# Side chains at the interface of a minibinder and a BrnT family toxin

The surface that this 63-residue minibinder covered on its target, a BrnT family toxin, ran from an exposed N-terminal strand, across a hydrophobic sheet and a proline-rich loop, to the C-terminal helix. All structures and effects described here came from computation, not experiment.

Target sequence: MKIDIAGFDWDEGNWPKCGKHGVSREEIEEFFASAPSVMPDPHPDEPRMRAIGKTKAGRYLFLVFMFRLIGGQTFIRPISARYMHQKEVDHYEKARP

Starting binder: QFNIELPDFSPEEMEEVKEFAKEAYPKFGAKDPKDAFLIGIWEMRAKMYKDSGSDDLKFFKYR

The binder's strand paired its F2, I4 and L6 with target I5, I3 and M1. Binder helices 1 and 2 met the target's P40 to M49 stretch, while helix 3 and the tail reached target R50, R82 and H91. Each round began from the best design so far.

## The tail and helix 2

Round 1, Y62S, made no appreciable predicted difference and was not kept. The binder's tyrosine had rested against target D41, whereas serine hydrogen-bonded to target D41 and R50, perhaps an even trade of packing for polar contact.

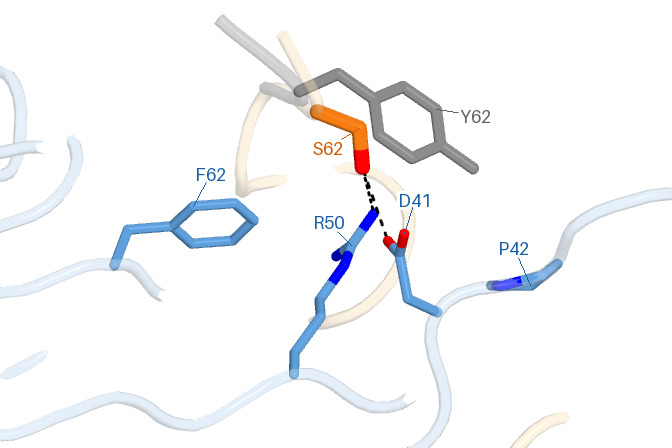
Y62S beside target D41, P42, R50 and F62, with the old side chain gray, the new one orange and target residues blue. These views use one predicted model apiece and draw its polar contacts as dashes; a bond that most other predictions lack is treated as absent in the text.

In round 2, D8F+D35M+F37K gave a predicted loss. Binder D8 had hydrogen-bonded to the backbone of target M1, D35 had grazed target L69, and F37 had made no consistent contact. The variant could not be placed reliably on the target, so its contacts offered no explanation.

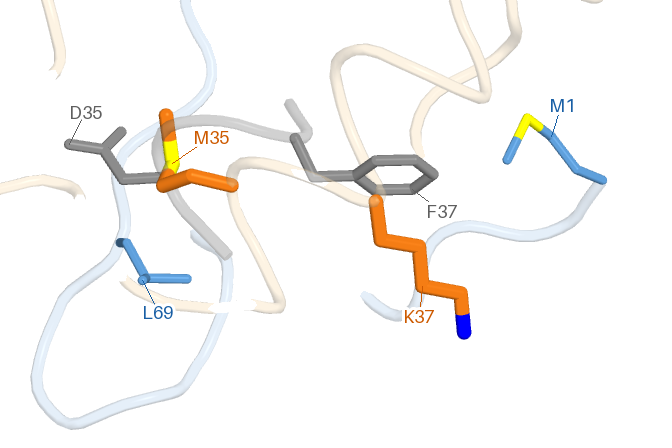
D35M and F37K, laid onto the earlier design's pose, with target M1 and L69.

W42R, in round 3, made the design far more likely to bind, by the model. On helix 2, tryptophan had lain against target E46, P47 and M49 and hydrogen-bonded to the R48 backbone. Arginine touched target P40 instead of E46, kept the rest and added a hydrogen bond to the D41 backbone. Its aliphatic stem probably suited the prolines and methionine, while its charged tip bridged backbone carbonyls in an acidic loop. This became the best design so far.

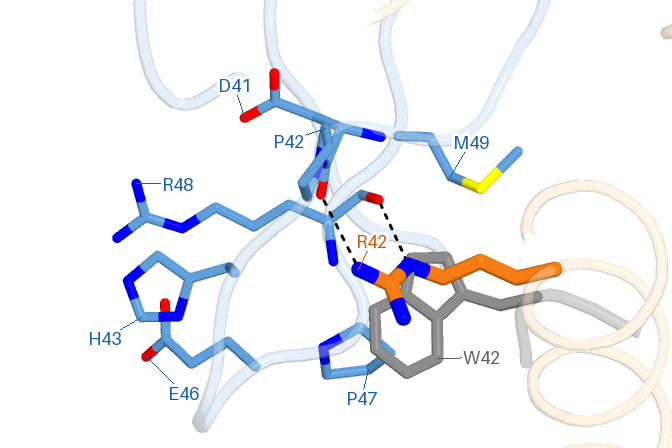
W42R among target D41, P42, H43, E46, P47, R48 and M49.

## The paired strands and the patch around target P40

Round 4 combined Q1E+F2L+K34L, for a large predicted loss. Leucine at binder position 2 preserved the strand pairing but no longer reached target I76. Binder L34 still touched target L69 but lacked lysine's hydrogen bond to the G72 backbone, and binder E1 lost glutamine's faint contacts. Thinner packing and the missing bond could both have contributed.

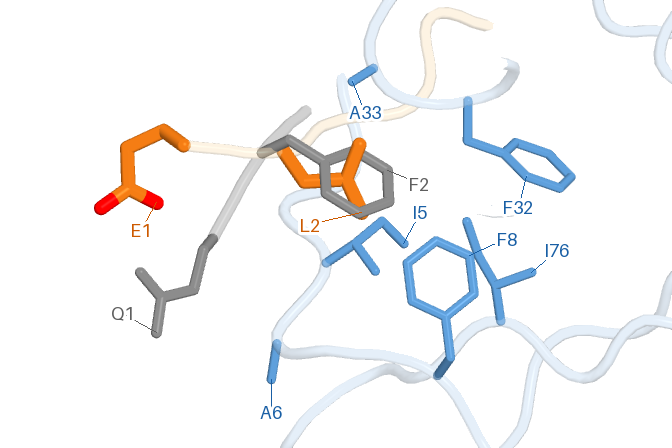
F2L and Q1E near target I5, A6, F8, F32, A33 and I76.

With E5N+L6Y+A46W in round 5, the model judged binding less likely. All three positions kept their contacts, while binder Y6 added packing against target M1 and W46 reached target P42. The extra bulk may have fitted poorly, but the contacts did not show why.

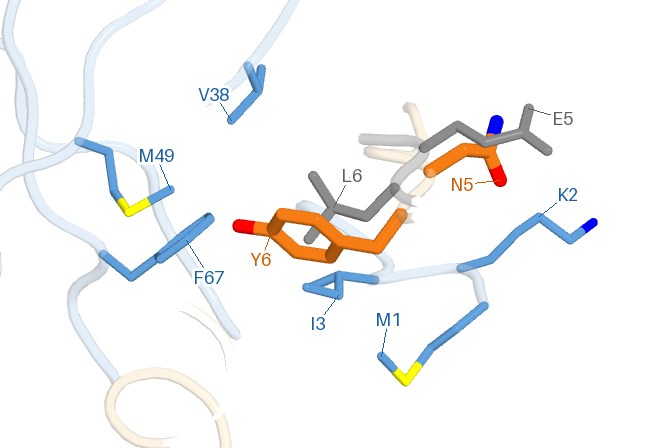
L6Y and E5N with target M1, K2, I3, V38, M49 and F67.

Round 6, R42W+R45M+L57F, brought a predicted loss. Restoring tryptophan removed the hydrogen bond to the target's D41 backbone, methionine removed one to its V38 backbone, and phenylalanine let go of its M39. Given round 3, position 42 was a likely contributor, though this combination could not apportion the cost.

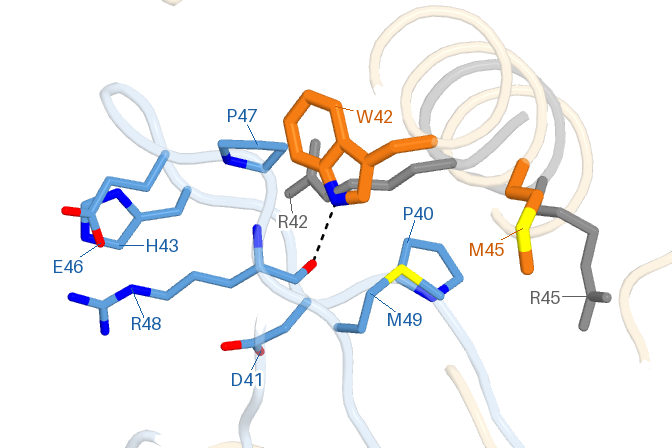
R42W and R45M against target P40, D41, H43 and E46 to M49.

## Hydrophobic contacts of the strand and helix 3

F2D, in round 7, left the design less likely to bind, by the model. The backbone still paired with target I5, but the ring's packing against target I5, F8, F32 and I76 vanished. A short carboxylate, costly to strip of water, was presumably a poor match for that greasy pocket.

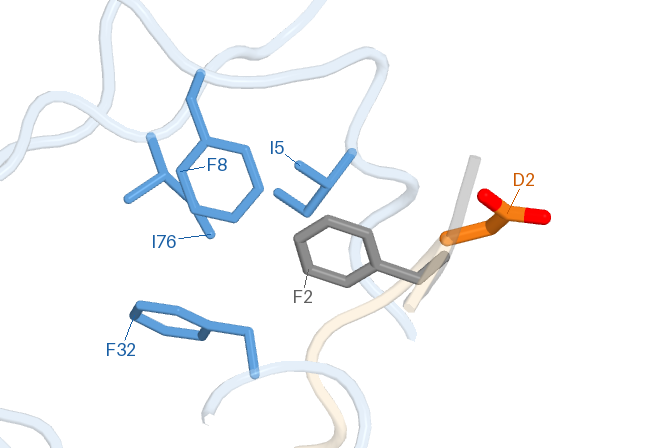
F2D facing target I5, F8, F32 and I76.

Round 8 tried F2W, and the prediction stayed about level. Tryptophan retained target I5, F8 and F32, exchanged I76 for G7 and A33, and hydrogen-bonded to the E29 backbone. The pocket seemed to accept a larger aromatic without rewarding it, so binder F2 stayed.

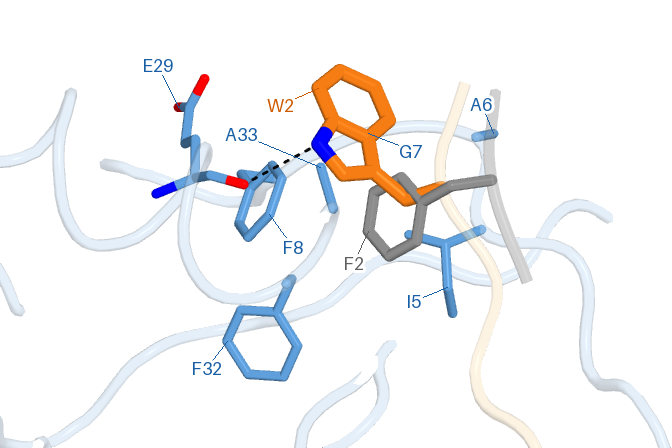
F2W with target I5 to F8, E29, F32 and A33.

L57F alone, in round 9, produced a predicted loss. On helix 3, leucine had nestled against target M39, P40 and P42. Phenylalanine kept both prolines and the backbone hydrogen bond to target R50 but lost M39, suggesting that a branched side chain fitted better than a flat ring.

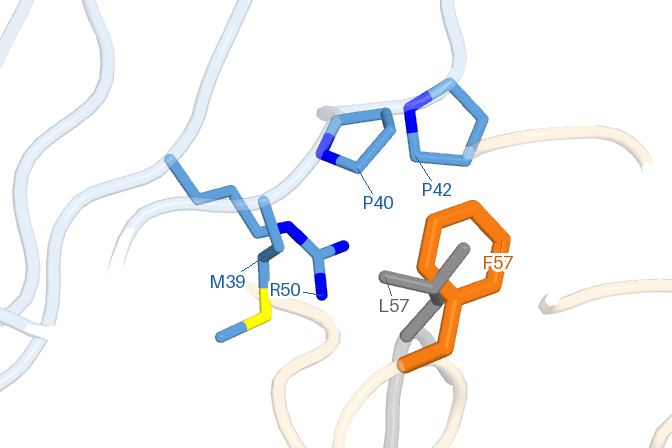
L57F beside target M39, P40, P42 and R50.

In round 10, I4L+R42W+R63D made binding far less likely, by the model. Binder L4 traded target F32 and I76 for P36, F65 and F67, and D63 in the tail formed a salt bridge with target R82. Tryptophan again lacked the bond to the target's D41 backbone, and the new contacts apparently did not make up for what was lost.

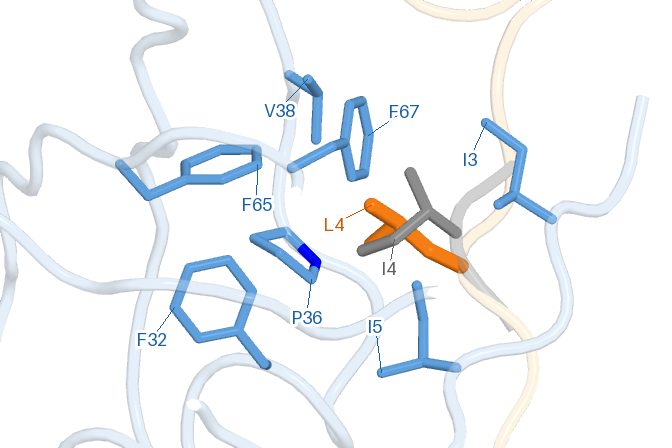
I4L among target I3, I5, F32, P36, V38, F65 and F67.

Round 11 took I4L by itself, with essentially no predicted change. Leucine kept the strand pairing and shifted from target F32 toward P36, F65 and F67, this time retaining I76. Either isomer seemed to suit this hydrophobic patch, which pointed to R42W, possibly with R63D, as the source of the previous loss. Binder I4 remained.

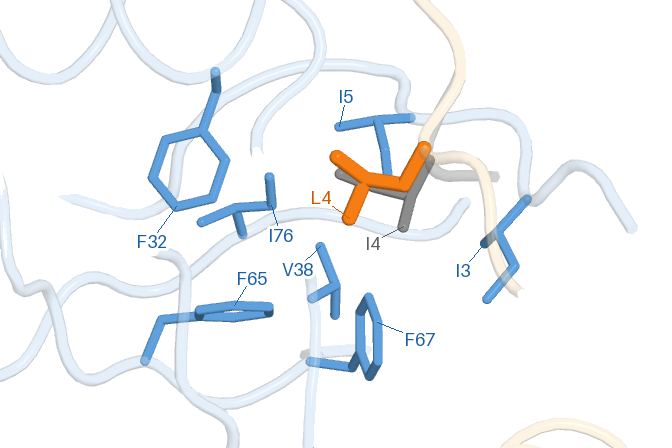
I4L with target I3, I5, F32, V38, F65, F67 and I76.

## Helix 2 and the polar rim

R42L, in round 12, led to a large predicted loss. No dependable bound arrangement emerged, so the new contacts were unknown. Leucine's side chain could not have supplied arginine's hydrogen bonds to the target's D41 and R48 backbone, a plausible cause.

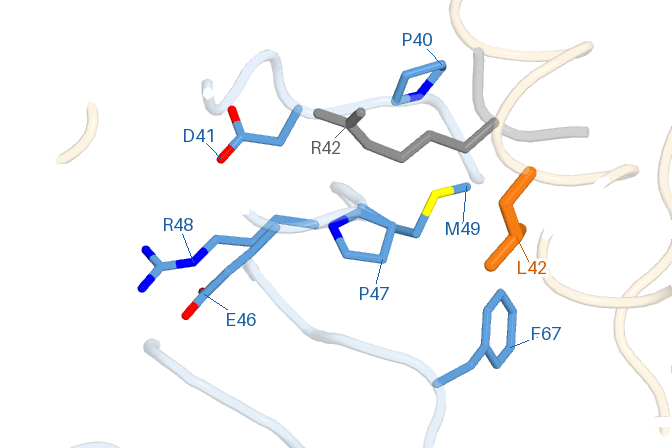
R42L with target P40, D41, E46 to M49 and F67.

After Q1M in round 13, the design was less likely to bind, by the model. The binder's first residue had only brushed target I5, A6 and G7, and methionine settled against A6. That small difference did not explain the result.

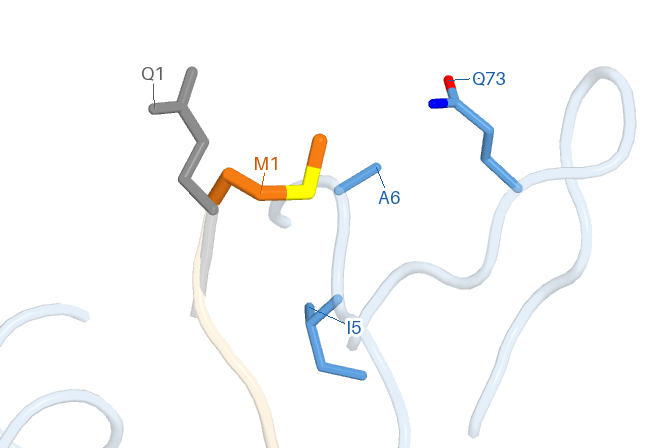
Q1M near target I5, A6 and Q73.

Round 14, D35E+R45M+Y62S, yielded a predicted gain. Binder E35 still leaned on target L69, M45 kept target P40 while giving up the hydrogen bond to the V38 backbone, and S62 turned a glancing contact with target D41 into a hydrogen bond. Y62S had been neutral in the starting design and the other two were never tried alone, so no single replacement could take the credit. All three joined R42 in the best design so far.

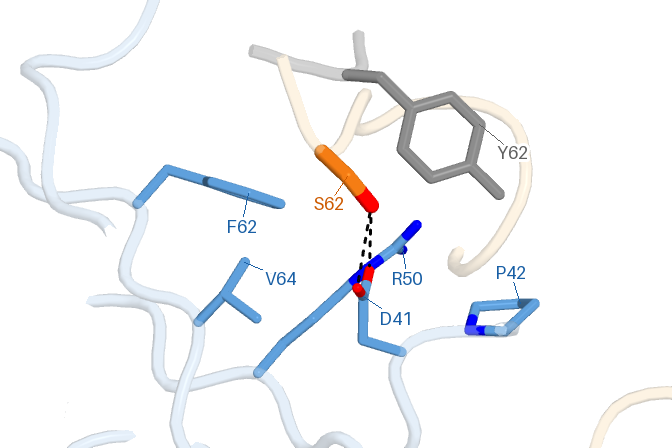
Y62S beside target D41, P42, R50, F62 and V64.

N3D, in round 15, left the prediction much the same and was not carried forward. This strand residue stayed against target K2, but its hydrogen bond to target D4 became a close approach of two negative charges. The target's nearby lysine may have offset the repulsion.

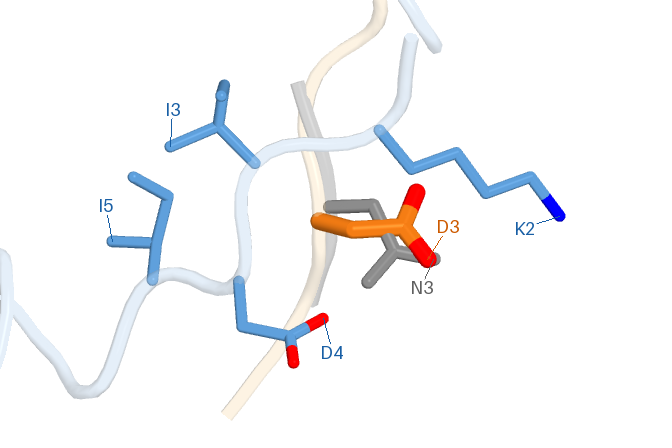
N3D alongside target K2, I3, D4 and I5.

For F28A+K61E+S62T in round 16, the predicted loss was large. Alanine removed the ring on helix 1 that had covered target D45, E46 and P47, and threonine lost serine's hydrogen bond to target D41. Binder E61 gained hydrogen bonds to target H85 and E88. Uncovering the loop was a plausible cost, but none of these replacements was isolated.

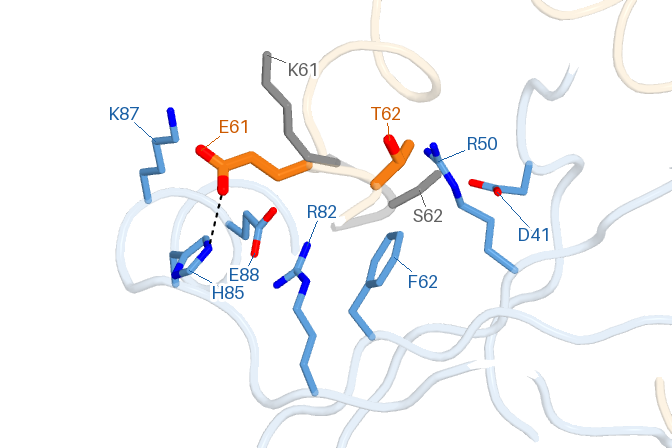
K61E and S62T with target D41, R50, F62, R82, H85, K87 and E88.

Round 17, R42E, made the design far less likely to bind, by the model. Glutamate still touched target P47 and M49 but lost P40 and both backbone hydrogen bonds. Its carboxylate could not donate to carbonyls, and the acidic loop probably repelled it as well.

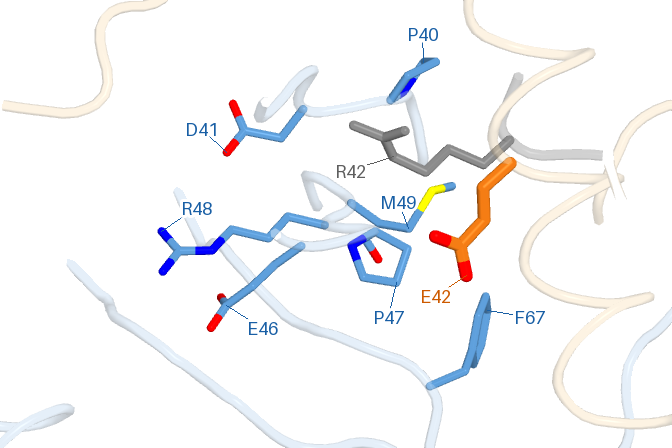
R42E facing target P40, D41, E46 to M49 and F67.

## The whole interface

The best design overall came from round 14. It carried D35E+W42R+R45M+Y62S and showed a large predicted gain over the start, with a confidently modelled interface.

Final binder: QFNIELPDFSPEEMEEVKEFAKEAYPKFGAKDPKEAFLIGIREMMAKMYKDSGSDDLKFFKSR

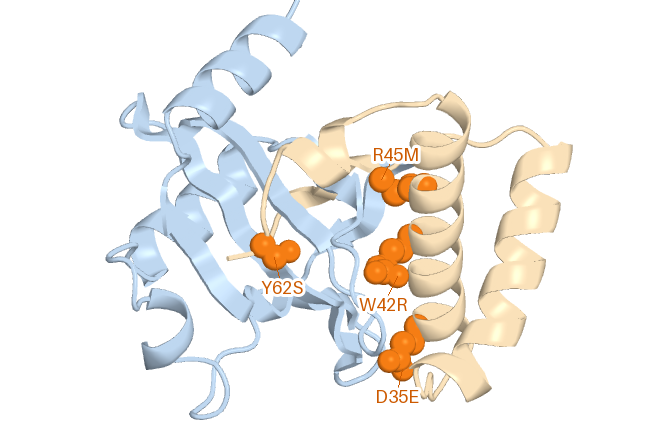
The final complex, with the target pale blue, the binder pale orange and side chains that differ from the start as orange spheres.

Against this target, the predictions most clearly favored arginine at binder position 42, lying along target P40, P47 and M49 and hydrogen-bonding to the D41 and R48 backbone. Tryptophan, leucine and glutamate all fared far worse there. They also favored a paired strand with an aromatic at binder position 2 and isoleucine or leucine at 4, along with leucine at 57 against target M39. Binder E35, M45 and S62 were favored only as a set. Binder F28 on the target's loop and F60 near its C-terminal helix looked worth preserving, although F28 was changed only in combination and F60 never.

The changes to avoid, by the model, were an acid at binder position 2 or 42, phenylalanine at 57 and methionine at 1. Added bulk or an extra polar contact did not reliably help, and the predictions instead favored side chains that matched the shape and hydrogen-bonding needs of their own patch.